# Antibody Fv design against UPF0235 protein HQ492_10785

The target was UPF0235 protein HQ492_10785 from Chromatiales, and the sequence used may represent a single domain of it. The binder was an antibody Fv with a heavy chain (HC) and a light chain (LC), each numbered sequentially. All structures and outcomes here came from computational prediction, not measurement, and real binding may differ.

Target sequence: MSVRVHPRARHDEVVGVKDGHLHIRTTVPPTDGKANKAVTRMLADYLKIAPSRLTLLRGDSQRNKQFLIRV

Starting Fv: VH: EVQLVQSGPEVKKPGASIKVSCRASGYTVSRNAITWVRQAPGQGLEWMGWIISIVRETNSAQKFQGRVTMTTDTSTSTAYMEVRSLRSDDTAVYYCARPNVRKDSPEARDYWGQGTLVTVSS VL: DIVMTQSPLSLPVTLGQPASISCRSSRGLPQTDDEIFLNWFQQRPGQSPRRLIHNASNRDSGVPDRFSGSGSRTDFTLKISRVEAEDVGVYYCMQDHYEEPTFGQGTKVEIK

Backbone model:
């Protein structure tokens, strides 16, 4: 699953799917490991799955991230 | 209360397609995973795929890729699974399910439809 | 493909006696975030499946405590401490760790 992170937003928000990416607004930079944990939690809540079912595969320090979803 | 009700049994000829419906109540189809599993007569369970439609994500078993399409209709709270180019070895009971994938919901459980028998014969 | 191999495939049991079902995965199922993605399902005659055990050893809600799961990596076991008549059915292990979830062949439990 492809995610595009938009940093320095006024609040955290899952925007929706556009151009094959799920767009997520965050108040923090995407290059922080703390930010990756926050994005993972936001995505898990949005999908209604446990965070342990998401694995960040690529984009650890990038705005474009790839997640594996275990259902 | 979560409930999944599937379409009735069907008989198909080889080469045809089948679209099985799965109507959910007490459950938001578009925001939750729907899993599809089949069981040939007298055989074990076989995972087919899952869909999370709000993010347009699907995954399907390699043996079904190119033949299987999973969709949802939010307005009717219904999931669909279509198998094209049916063969006799596609004869099975087809199940939809809402898997229990939430860590913070220990009282939640998986929910399954009643199954749909699809018979493929010449 | 990850193959899940169950043993035995047929398990006749006496009421009130224990039952044990083995499941072996062709590839290790490591612990990920304190979770092992190994599950056990029950299918009673003429019914849809239901999950009994997740995380190798955790009972799902409403599952009686006579069911227990154990194991790690490649070798897993489901035990029924005292078999009851309602426990008749087919039991499946299933891994959902790798990209394509796979079931074992099933173990048919019946009263002898």
């Amino acid at each position: 699953m492809s995610v595009r992170v938009h940093p320095r937003a006024r609040h955290d928000e899952v925007v929706g799917v556009k151009d094959g990416h799920l767009h997520i607004r965050t108040t923090v930079p995407p290059t922080d490991g703390k930010a990756n944990k926050a994005v993972t939690r936001m995505l898990a809540d949005y999908l209604k799955i446990a965070p342990s079912r998401l694995t960040l595969l690529r984009g650890d320090s990038q705005r474009n991230k790839q997640f594996l979803i275990r259902v | 209360e979560v409930q999944l009700v599937q379409s009735g049994p069907e008989v198909k000829k080889p080469g045809a397609s089948i679209k099985v419906s799965c109507r959910a109540s007490g459950y938001t189809v578009s925001r939750n995973a729907i899993t599809w599993v089949r069981q040939a007569p007298g055989q074990g369970l076989e995972w087919m795929g899952w869909i999370i439609s709000i993010v347009r994500e699907t995954n399907s078993a390699q043996k079904f890729q190119g033949r299987v399409t999973m969709t949802t209709d939010t307005s009717t709270s219904t999931a669909y699974m279509e198998v094209r180019s049916l063969r006799s070895d596609d004869t099975a009971v087809y199940y939809c399910a809402r898997p229990n994938v939430r860590k913070d919901s220990p009282e939640a459980r998986d929910y399954w439809g009643q199954g749909t028998l699809v018979t493929v014969s010449s | 493909d990850i193959v899940m191999t169950q043993s035995p495939l047929s398990l006749p049991v006496t009421l009130g006696q224990p039952a044990s079902i083995s499941c072996r995965s062709s590839r290790g199922l490591p612990q990920t975030d304190d979770e092992i993605f190994l599950n056990w399902f029950q299918q009673r005659p003429g019914q849809s499946p239901r999950r009994l055990i997740h995380n190798a050893s955790n009972r799902d809600s409403g599952v009686p405590d006579r069911f227990s799961g154990s194991g790690s990596r490649t070798d897993f076991t489901l035990k029924i401490s005292r078999v009851e008549a309602e426990d008749v059915g087919v039991y499946y292990c299933m891994q959902d760790h790798y990209e394509e979830p796979t079931f074992g062949q099933g173990t048919k439990v019946e009263i002898k």

The site on the target combined helical residues (Tyr46, Leu47, Pro51, Ser52, Arg53), strand residues (Met1, Ser2, Val17, Leu22, Ile69) and loop residues (Lys48, Ile49, Ala50, Arg70, Val71). In the starting model, CDR-H2 lay against Met1, Leu22, Tyr46, Leu47, Ile69 and Val71. CDR-H3 ran along the stretch from Lys48 to Arg53, and the LC faced Ser52, Arg53 and Arg70.

Each variant was built on, and compared with, the best design up to that point, called the parent sequence. Residues marked HC or LC belong to the binder, and unmarked ones to the target.

## 1. HC Asn32 to Asp, HC Asn100 to Tyr, LC Phe37 to Glu

HC Asn32 in CDR-H1 grazed Lys48, and HC Asn100 in CDR-H3 had no stable contact. LC Phe37 in CDR-L1 packed against Ser52, Arg53 and Arg70. Should all three be mutated, the prediction went, recognition of the target would deteriorate. The parent sequence was kept.

HC Asp32 formed a salt bridge with Lys48, and LC Glu37 did so with Arg53 and Arg70, while HC Tyr100 found no steady partner. Exposed charge pairs may have been poor compensation for the lost aromatic packing, though no mutation was tested alone.

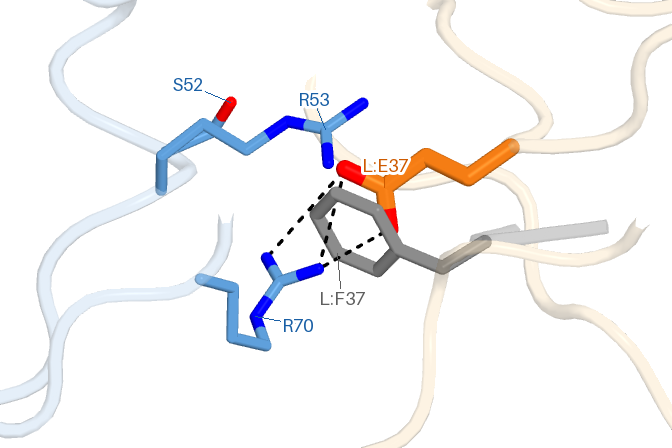
LC Phe37 to Glu, with the old side chain in gray, the new one in orange and target residues Ser52, Arg53 and Arg70 in blue. These views use one predicted model apiece and draw its polar contacts as dashes; some don't hold up in repeat predictions, and the text doesn't count them.

## 2. LC Asp33 to Tyr

LC Asp33 in CDR-L1 only brushed Ser52. Carrying Tyr there, the binder was predicted to bind much like the parent sequence, and the mutation was not retained.

The ring packed on Pro51 and Ser52. This contact probably lay too near the rim of the interface to add much.

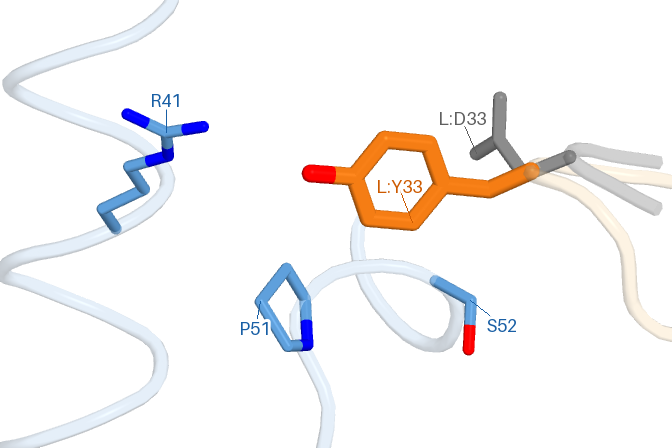
LC Asp33 to Tyr, with target Arg41, Pro51 and Ser52.

## 3. HC Ile52 to Phe, LC Phe37 to Tyr, LC Asp96 to Glu

HC Ile52 in CDR-H2 lightly touched Leu47, Ile69 and Val71. LC Phe37 rested on Ser52, Arg53 and Arg70, and LC Asp96 in CDR-L3 formed a salt bridge with Arg53. The variant was flagged for a large predicted affinity loss and dropped.

HC Phe52 packed on Leu47 and Val71. LC Tyr37 hydrogen-bonded to Ser52 and stayed on Arg53 but left Arg70, and LC Glu96 kept the salt bridge. These contacts did not explain so large a loss. All three side chains grew, so crowding was one possibility.

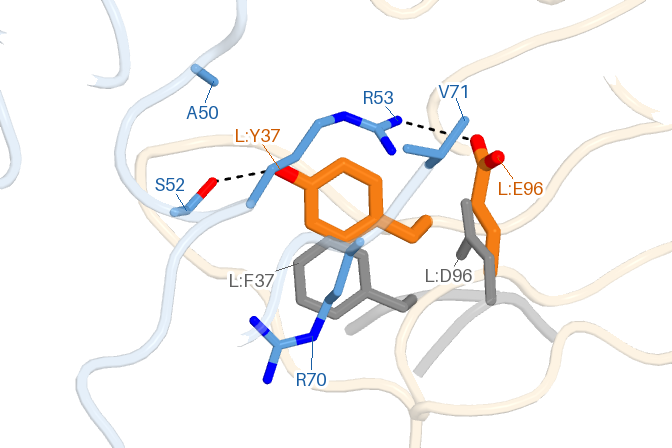
LC Phe37 to Tyr and LC Asp96 to Glu, with target Ala50, Ser52, Arg53, Arg70 and Val71.

## 4. HC Arg31 to Gln

This variant examined HC Arg31 in CDR-H1, which skimmed Tyr46, Leu47 and Lys48. Modelled binding was essentially unaffected by the mutation, and the parent sequence stood.

HC Gln31 only grazed Lys48, while HC Ile52 settled onto Val71. The arginine's loose contacts seemed to contribute little in this background.

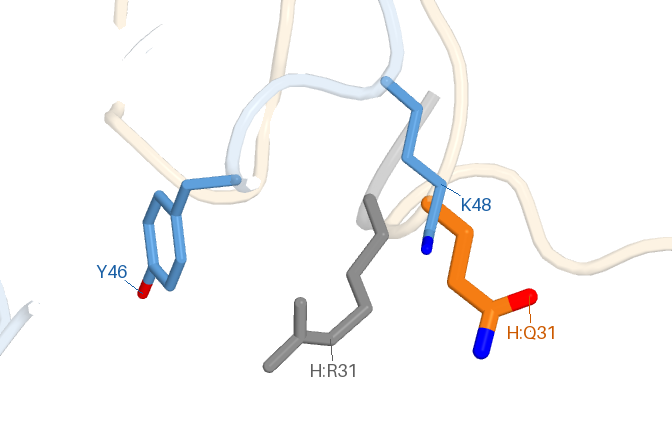
HC Arg31 to Gln, with target Tyr46 and Lys48.

## 5. HC Val101 to Ile

HC Val101 in CDR-H3 packed on Ile49, Arg53 and Val71, and its backbone hydrogen-bonded to that of Ala50. On evaluation, the Ile variant was expected to bind about as strongly as the parent sequence. It was not carried forward.

HC Ile101 kept the packing but lost the hydrogen bond. Nearby, HC Lys103 gained a backbone hydrogen bond to Lys48 and packed on Ile49, and HC Asp104 met Lys48. The loop apparently adjusted around a similar branched, hydrophobic side chain.

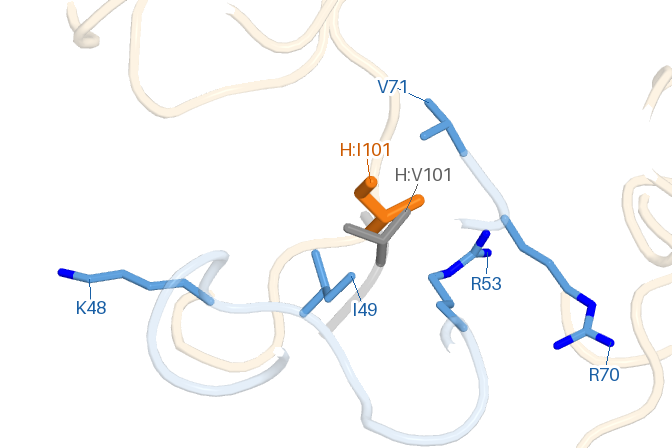
HC Val101 to Ile, with target Lys48, Ile49, Arg53, Arg70 and Val71.

## 6. LC Glu35 to His

LC Glu35 in CDR-L1 hydrogen-bonded to Ser52. In a word, the predicted effect of His at this position was neutral, so Glu stayed.

LC His35 made only glancing contact with Ser52 and Arg53, while LC Asp33 packed on Ser52. The original hydrogen bond appeared dispensable or easily offset.

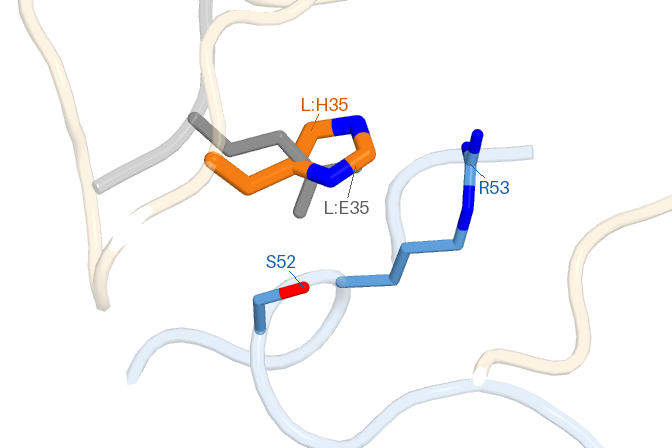
LC Glu35 to His, with target Ser52 and Arg53.

## 7. HC Arg56 to Lys

HC Arg56 in CDR-H2 just reached Val17. With Lys in its place, recognition of the target was predicted to continue largely unaltered, and the parent sequence was kept.

HC Lys56 had no lasting contact. The mutation preserved the charge and gave up only a marginal interaction, which probably explained the tolerance.

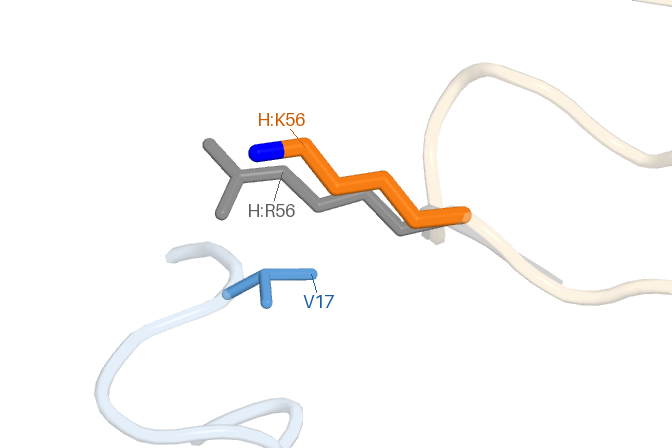
HC Arg56 to Lys, with target Val17.

## 8. HC Val101 to Gly

HC Val101 sat against Ile49, Arg53 and Val71 and paired with the Ala50 backbone. Carrying Gly, the binder was predicted to bind worse than the parent sequence, and the variant was discarded.

HC Gly101 held no steady contact, although HC Arg102 gained a salt bridge with Asp45. Since Ile had been tolerated without the Ala50 hydrogen bond, the loss likely came from missing hydrophobic packing, perhaps together with a more flexible loop.

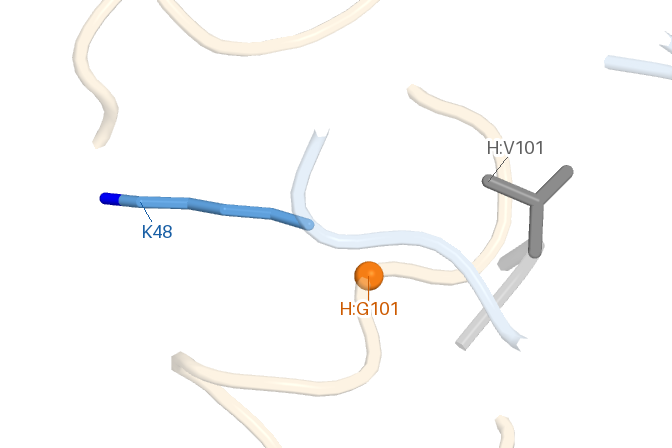
HC Val101 to Gly, with target Lys48 and the old binder laid onto the new pose.

## 9. HC Asn32 to Arg

HC Asn32 made only slight contact with Lys48. The Arg mutation was flagged for a predicted affinity gain, and this variant became the parent sequence.

HC Arg32 packed on Lys48, while LC Phe37 lost its contact with Arg70. Both arginine and lysine are positive, but their long aliphatic stems can lie together while the charges point apart. Reach may therefore have mattered more than charge here. That would also fit variant 1, where a short Asp paired with Lys48 without rescuing the combination.

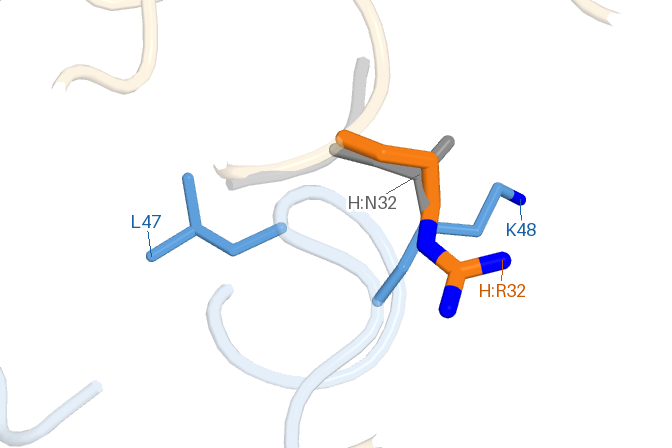
HC Asn32 to Arg, with target Leu47 and Lys48.

## 10. LC His97 to Phe

This variant examined LC His97 in CDR-L3, which had a backbone hydrogen bond with Arg70. Computed binding was about the same with Phe, and the mutation was not adopted at this step.

LC Phe97 kept the hydrogen bond and added packing on Arg70. Aromatic rings often sit well against arginine, but this extra contact seemed to add little alone.

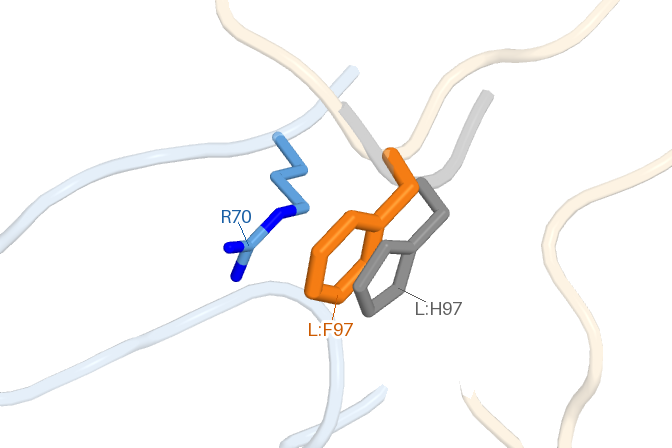
LC His97 to Phe, with target Arg70.

## 11. HC Ile54 to Val, LC Asp96 to Thr, LC His97 to Phe

HC Ile54 in CDR-H2 packed on Tyr46, LC Asp96 paired with Arg53, and LC His97 had its backbone hydrogen bond with Arg70. Evaluated together, the mutations gave a binder expected to bind more weakly than the parent sequence, which remained in place.

HC Val54 still met Tyr46, and LC Phe97 behaved as before. LC Thr96 lost the salt bridge and only brushed Arg53, Arg70 and Val71, although LC Glu35 now paired with Arg53. With LC Phe97 neutral alone, losing LC Asp96 was a plausible cause, but the smaller HC Val54 could not be excluded.

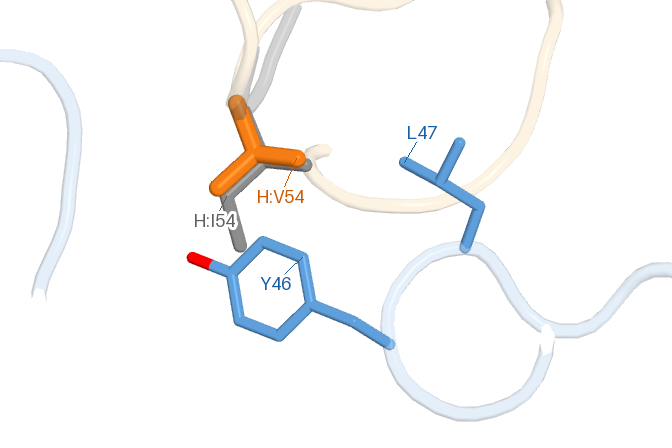
HC Ile54 to Val, with target Tyr46 and Leu47.

## 12. HC Ile54 to Leu, LC Asp96 to Leu, LC Pro101 to Arg

HC Ile54 lay on Tyr46 and LC Asp96 held its salt bridge with Arg53. LC Pro101 in CDR-L3 grazed Val71. Summed up briefly, the prediction was far worse, and none of the mutations was kept.

HC Leu54 stayed on Tyr46, and LC Arg101 hydrogen-bonded to the backbone of Ile69 and Val71. LC Leu96 hardly engaged Arg53, Arg70 or Val71. Removing an acid and adding a base beside the target's arginines was probably unfavorable, and losing the proline may have loosened CDR-L3. The individual effects were not separated.

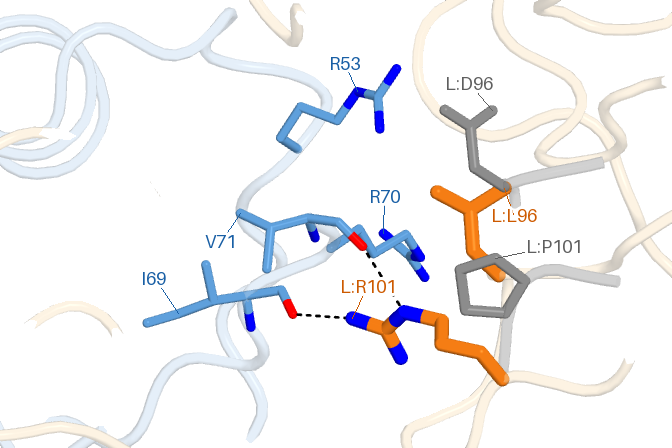
LC Asp96 to Leu and LC Pro101 to Arg, with target Arg53, Ile69, Arg70 and Val71.

## 13. HC Thr35 to Ala

HC Thr35 in CDR-H1 lightly touched Val71. Should it become Ala, recognition of the target was predicted to deteriorate, so Thr was retained.

HC Ala35 had no stable contact, while HC Arg31 gained packing and a hydrogen bond at Tyr46. So faint a lost contact did not readily explain the result. The threonine may have helped shape the surface that received Val71.

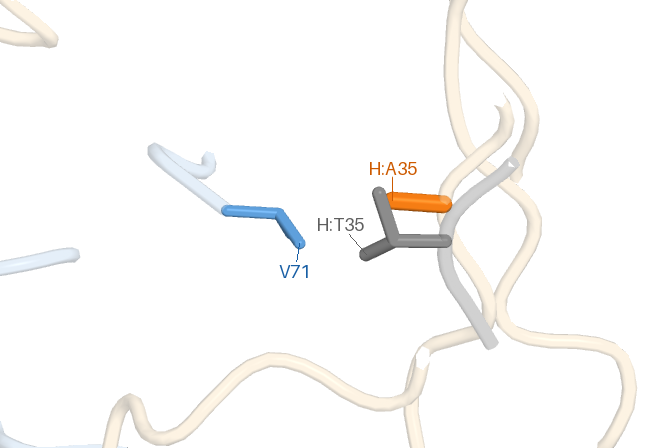
HC Thr35 to Ala, with target Val71.

## 14. HC Ser53 to Ala

HC Ser53 in CDR-H2 had no steady contact with the target. Carrying Ala, the binder was modelled as binding like the parent sequence, which was left unchanged.

HC Ala53 made no steady contact either, suggesting that the hydroxyl was not needed at the interface.

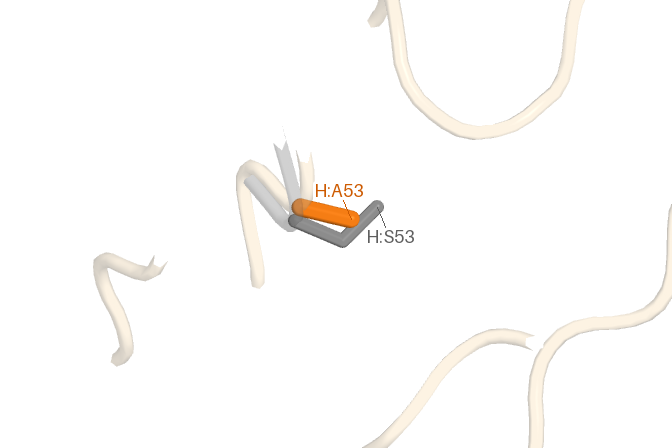
HC Ser53 to Ala, with no target residue near enough to be drawn.

## 15. HC Trp50 to Ile, HC Val55 to Phe, HC Pro99 to Met

In CDR-H2, HC Trp50 packed on Ile69 and Val71, and HC Val55 on Met1, Leu22, Tyr46 and Leu47. HC Pro99 in CDR-H3 brushed Val71. The combination was flagged for a large predicted affinity loss and set aside.

The variant could not be placed on the target reliably, so its contacts were unknown. It removed a broad aromatic surface, put a bulky ring where a valine had fitted and replaced a rigid loop residue. Any of these could have disrupted the hydrophobic center of the interface.

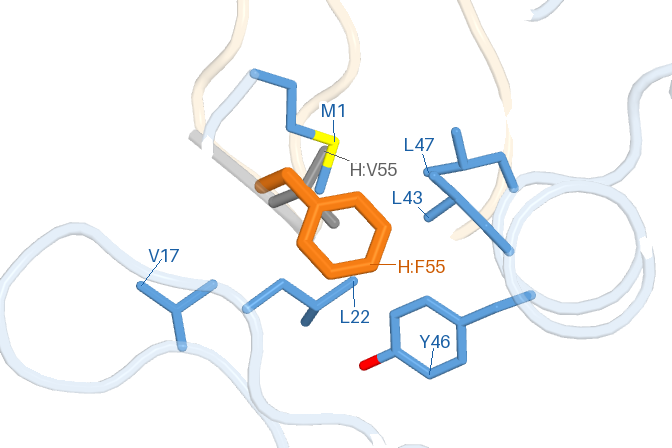
HC Val55 to Phe, laid onto the earlier design's pose, with target Met1, Val17, Leu22, Leu43, Tyr46 and Leu47.

## 16. LC Glu35 to Asp, LC His97 to Phe, LC Glu100 to Pro

This variant examined LC Glu35, hydrogen-bonded to Ser52, and LC His97, with its backbone hydrogen bond to Arg70. It also changed LC Glu100 in CDR-L3, which had no stable contact. Predicted binding was enhanced, and all three mutations entered the parent sequence.

LC Asp35 formed a salt bridge with Arg53, and LC Phe97 added packing on Arg70 while keeping the hydrogen bond. LC Pro100 stayed clear of the target but may have stiffened its loop. Elsewhere, HC Arg31 hydrogen-bonded to the Tyr46 backbone and HC Pro99 packed on Val71. LC Phe97 had been neutral alone, so the gain probably involved the other mutations or the combination.

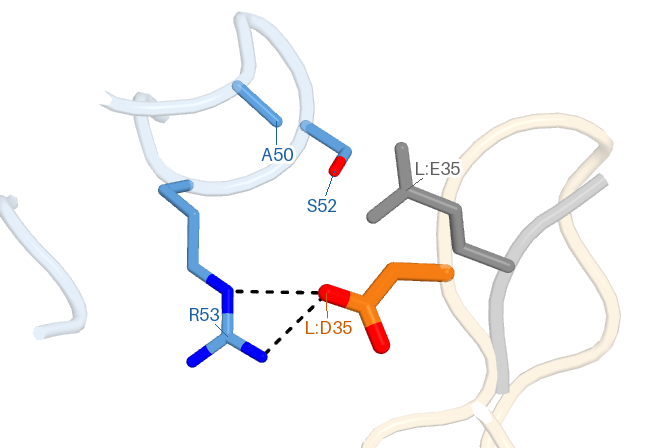
LC Glu35 to Asp, with target Ala50, Ser52 and Arg53.

## Final design

Variant 16 was the best design overall. It carried HC Asn32 to Arg, LC Glu35 to Asp, LC His97 to Phe and LC Glu100 to Pro. It was predicted to bind better than the starting Fv, and its interface was modelled with confidence.

Final Fv: VH: EVQLVQSGPEVKKPGASIKVSCRASGYTVSRRAITWVRQAPGQGLEWMGWIISIVRETNSAQKFQGRVTMTTDTSTSTAYMEVRSLRSDDTAVYYCARPNVRKDSPEARDYWGQGTLVTVSS VL: DIVMTQSPLSLPVTLGQPASISCRSSRGLPQTDDDIFLNWFQQRPGQSPRRLIHNASNRDSGVPDRFSGSGSRTDFTLKISRVEAEDVGVYYCMQDFYEPPTFGQGTKVEIK

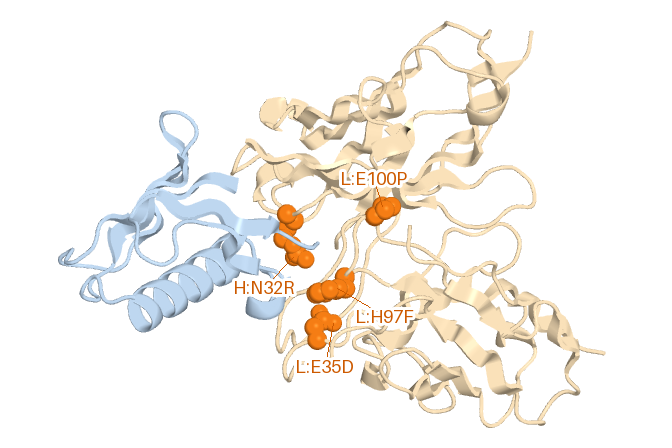
The final complex, with the target in pale blue, the binder in pale orange and side chains that differ from the start as orange spheres.

## What the predictions favored

The predictions favored a close hydrophobic fit around Val71 and the neighboring nonpolar residues. HC Val101, or Ile, supplied a branched side chain against Ile49, Arg53 and Val71. HC Trp50 covered Ile69 and Val71, while HC Ile54 lay on Tyr46 and HC Val55 on Met1, Leu22, Tyr46 and Leu47. At Lys48, the long side chain of HC Arg32 was favored despite its like charge.

On the LC side, the best model placed short acids, LC Asp35 and LC Asp96, against Arg53. It also had aromatic rings, with LC Phe37 on Ser52 and Arg53 and LC Phe97 on Arg70. The mutations tried at HC 31, 53 and 56 and at LC 33 made little predicted difference.

The clearest changes to avoid were trimming HC Val101 to Gly and HC Thr35 to Ala. Every variant that replaced LC Phe37, LC Asp96 or HC Ile54 also had weaker predicted binding, as did the one that replaced HC Trp50, HC Val55 and HC Pro99, although these changes were only tested in combinations. New salt bridges were no guarantee of a predicted gain, particularly where existing packing was given up.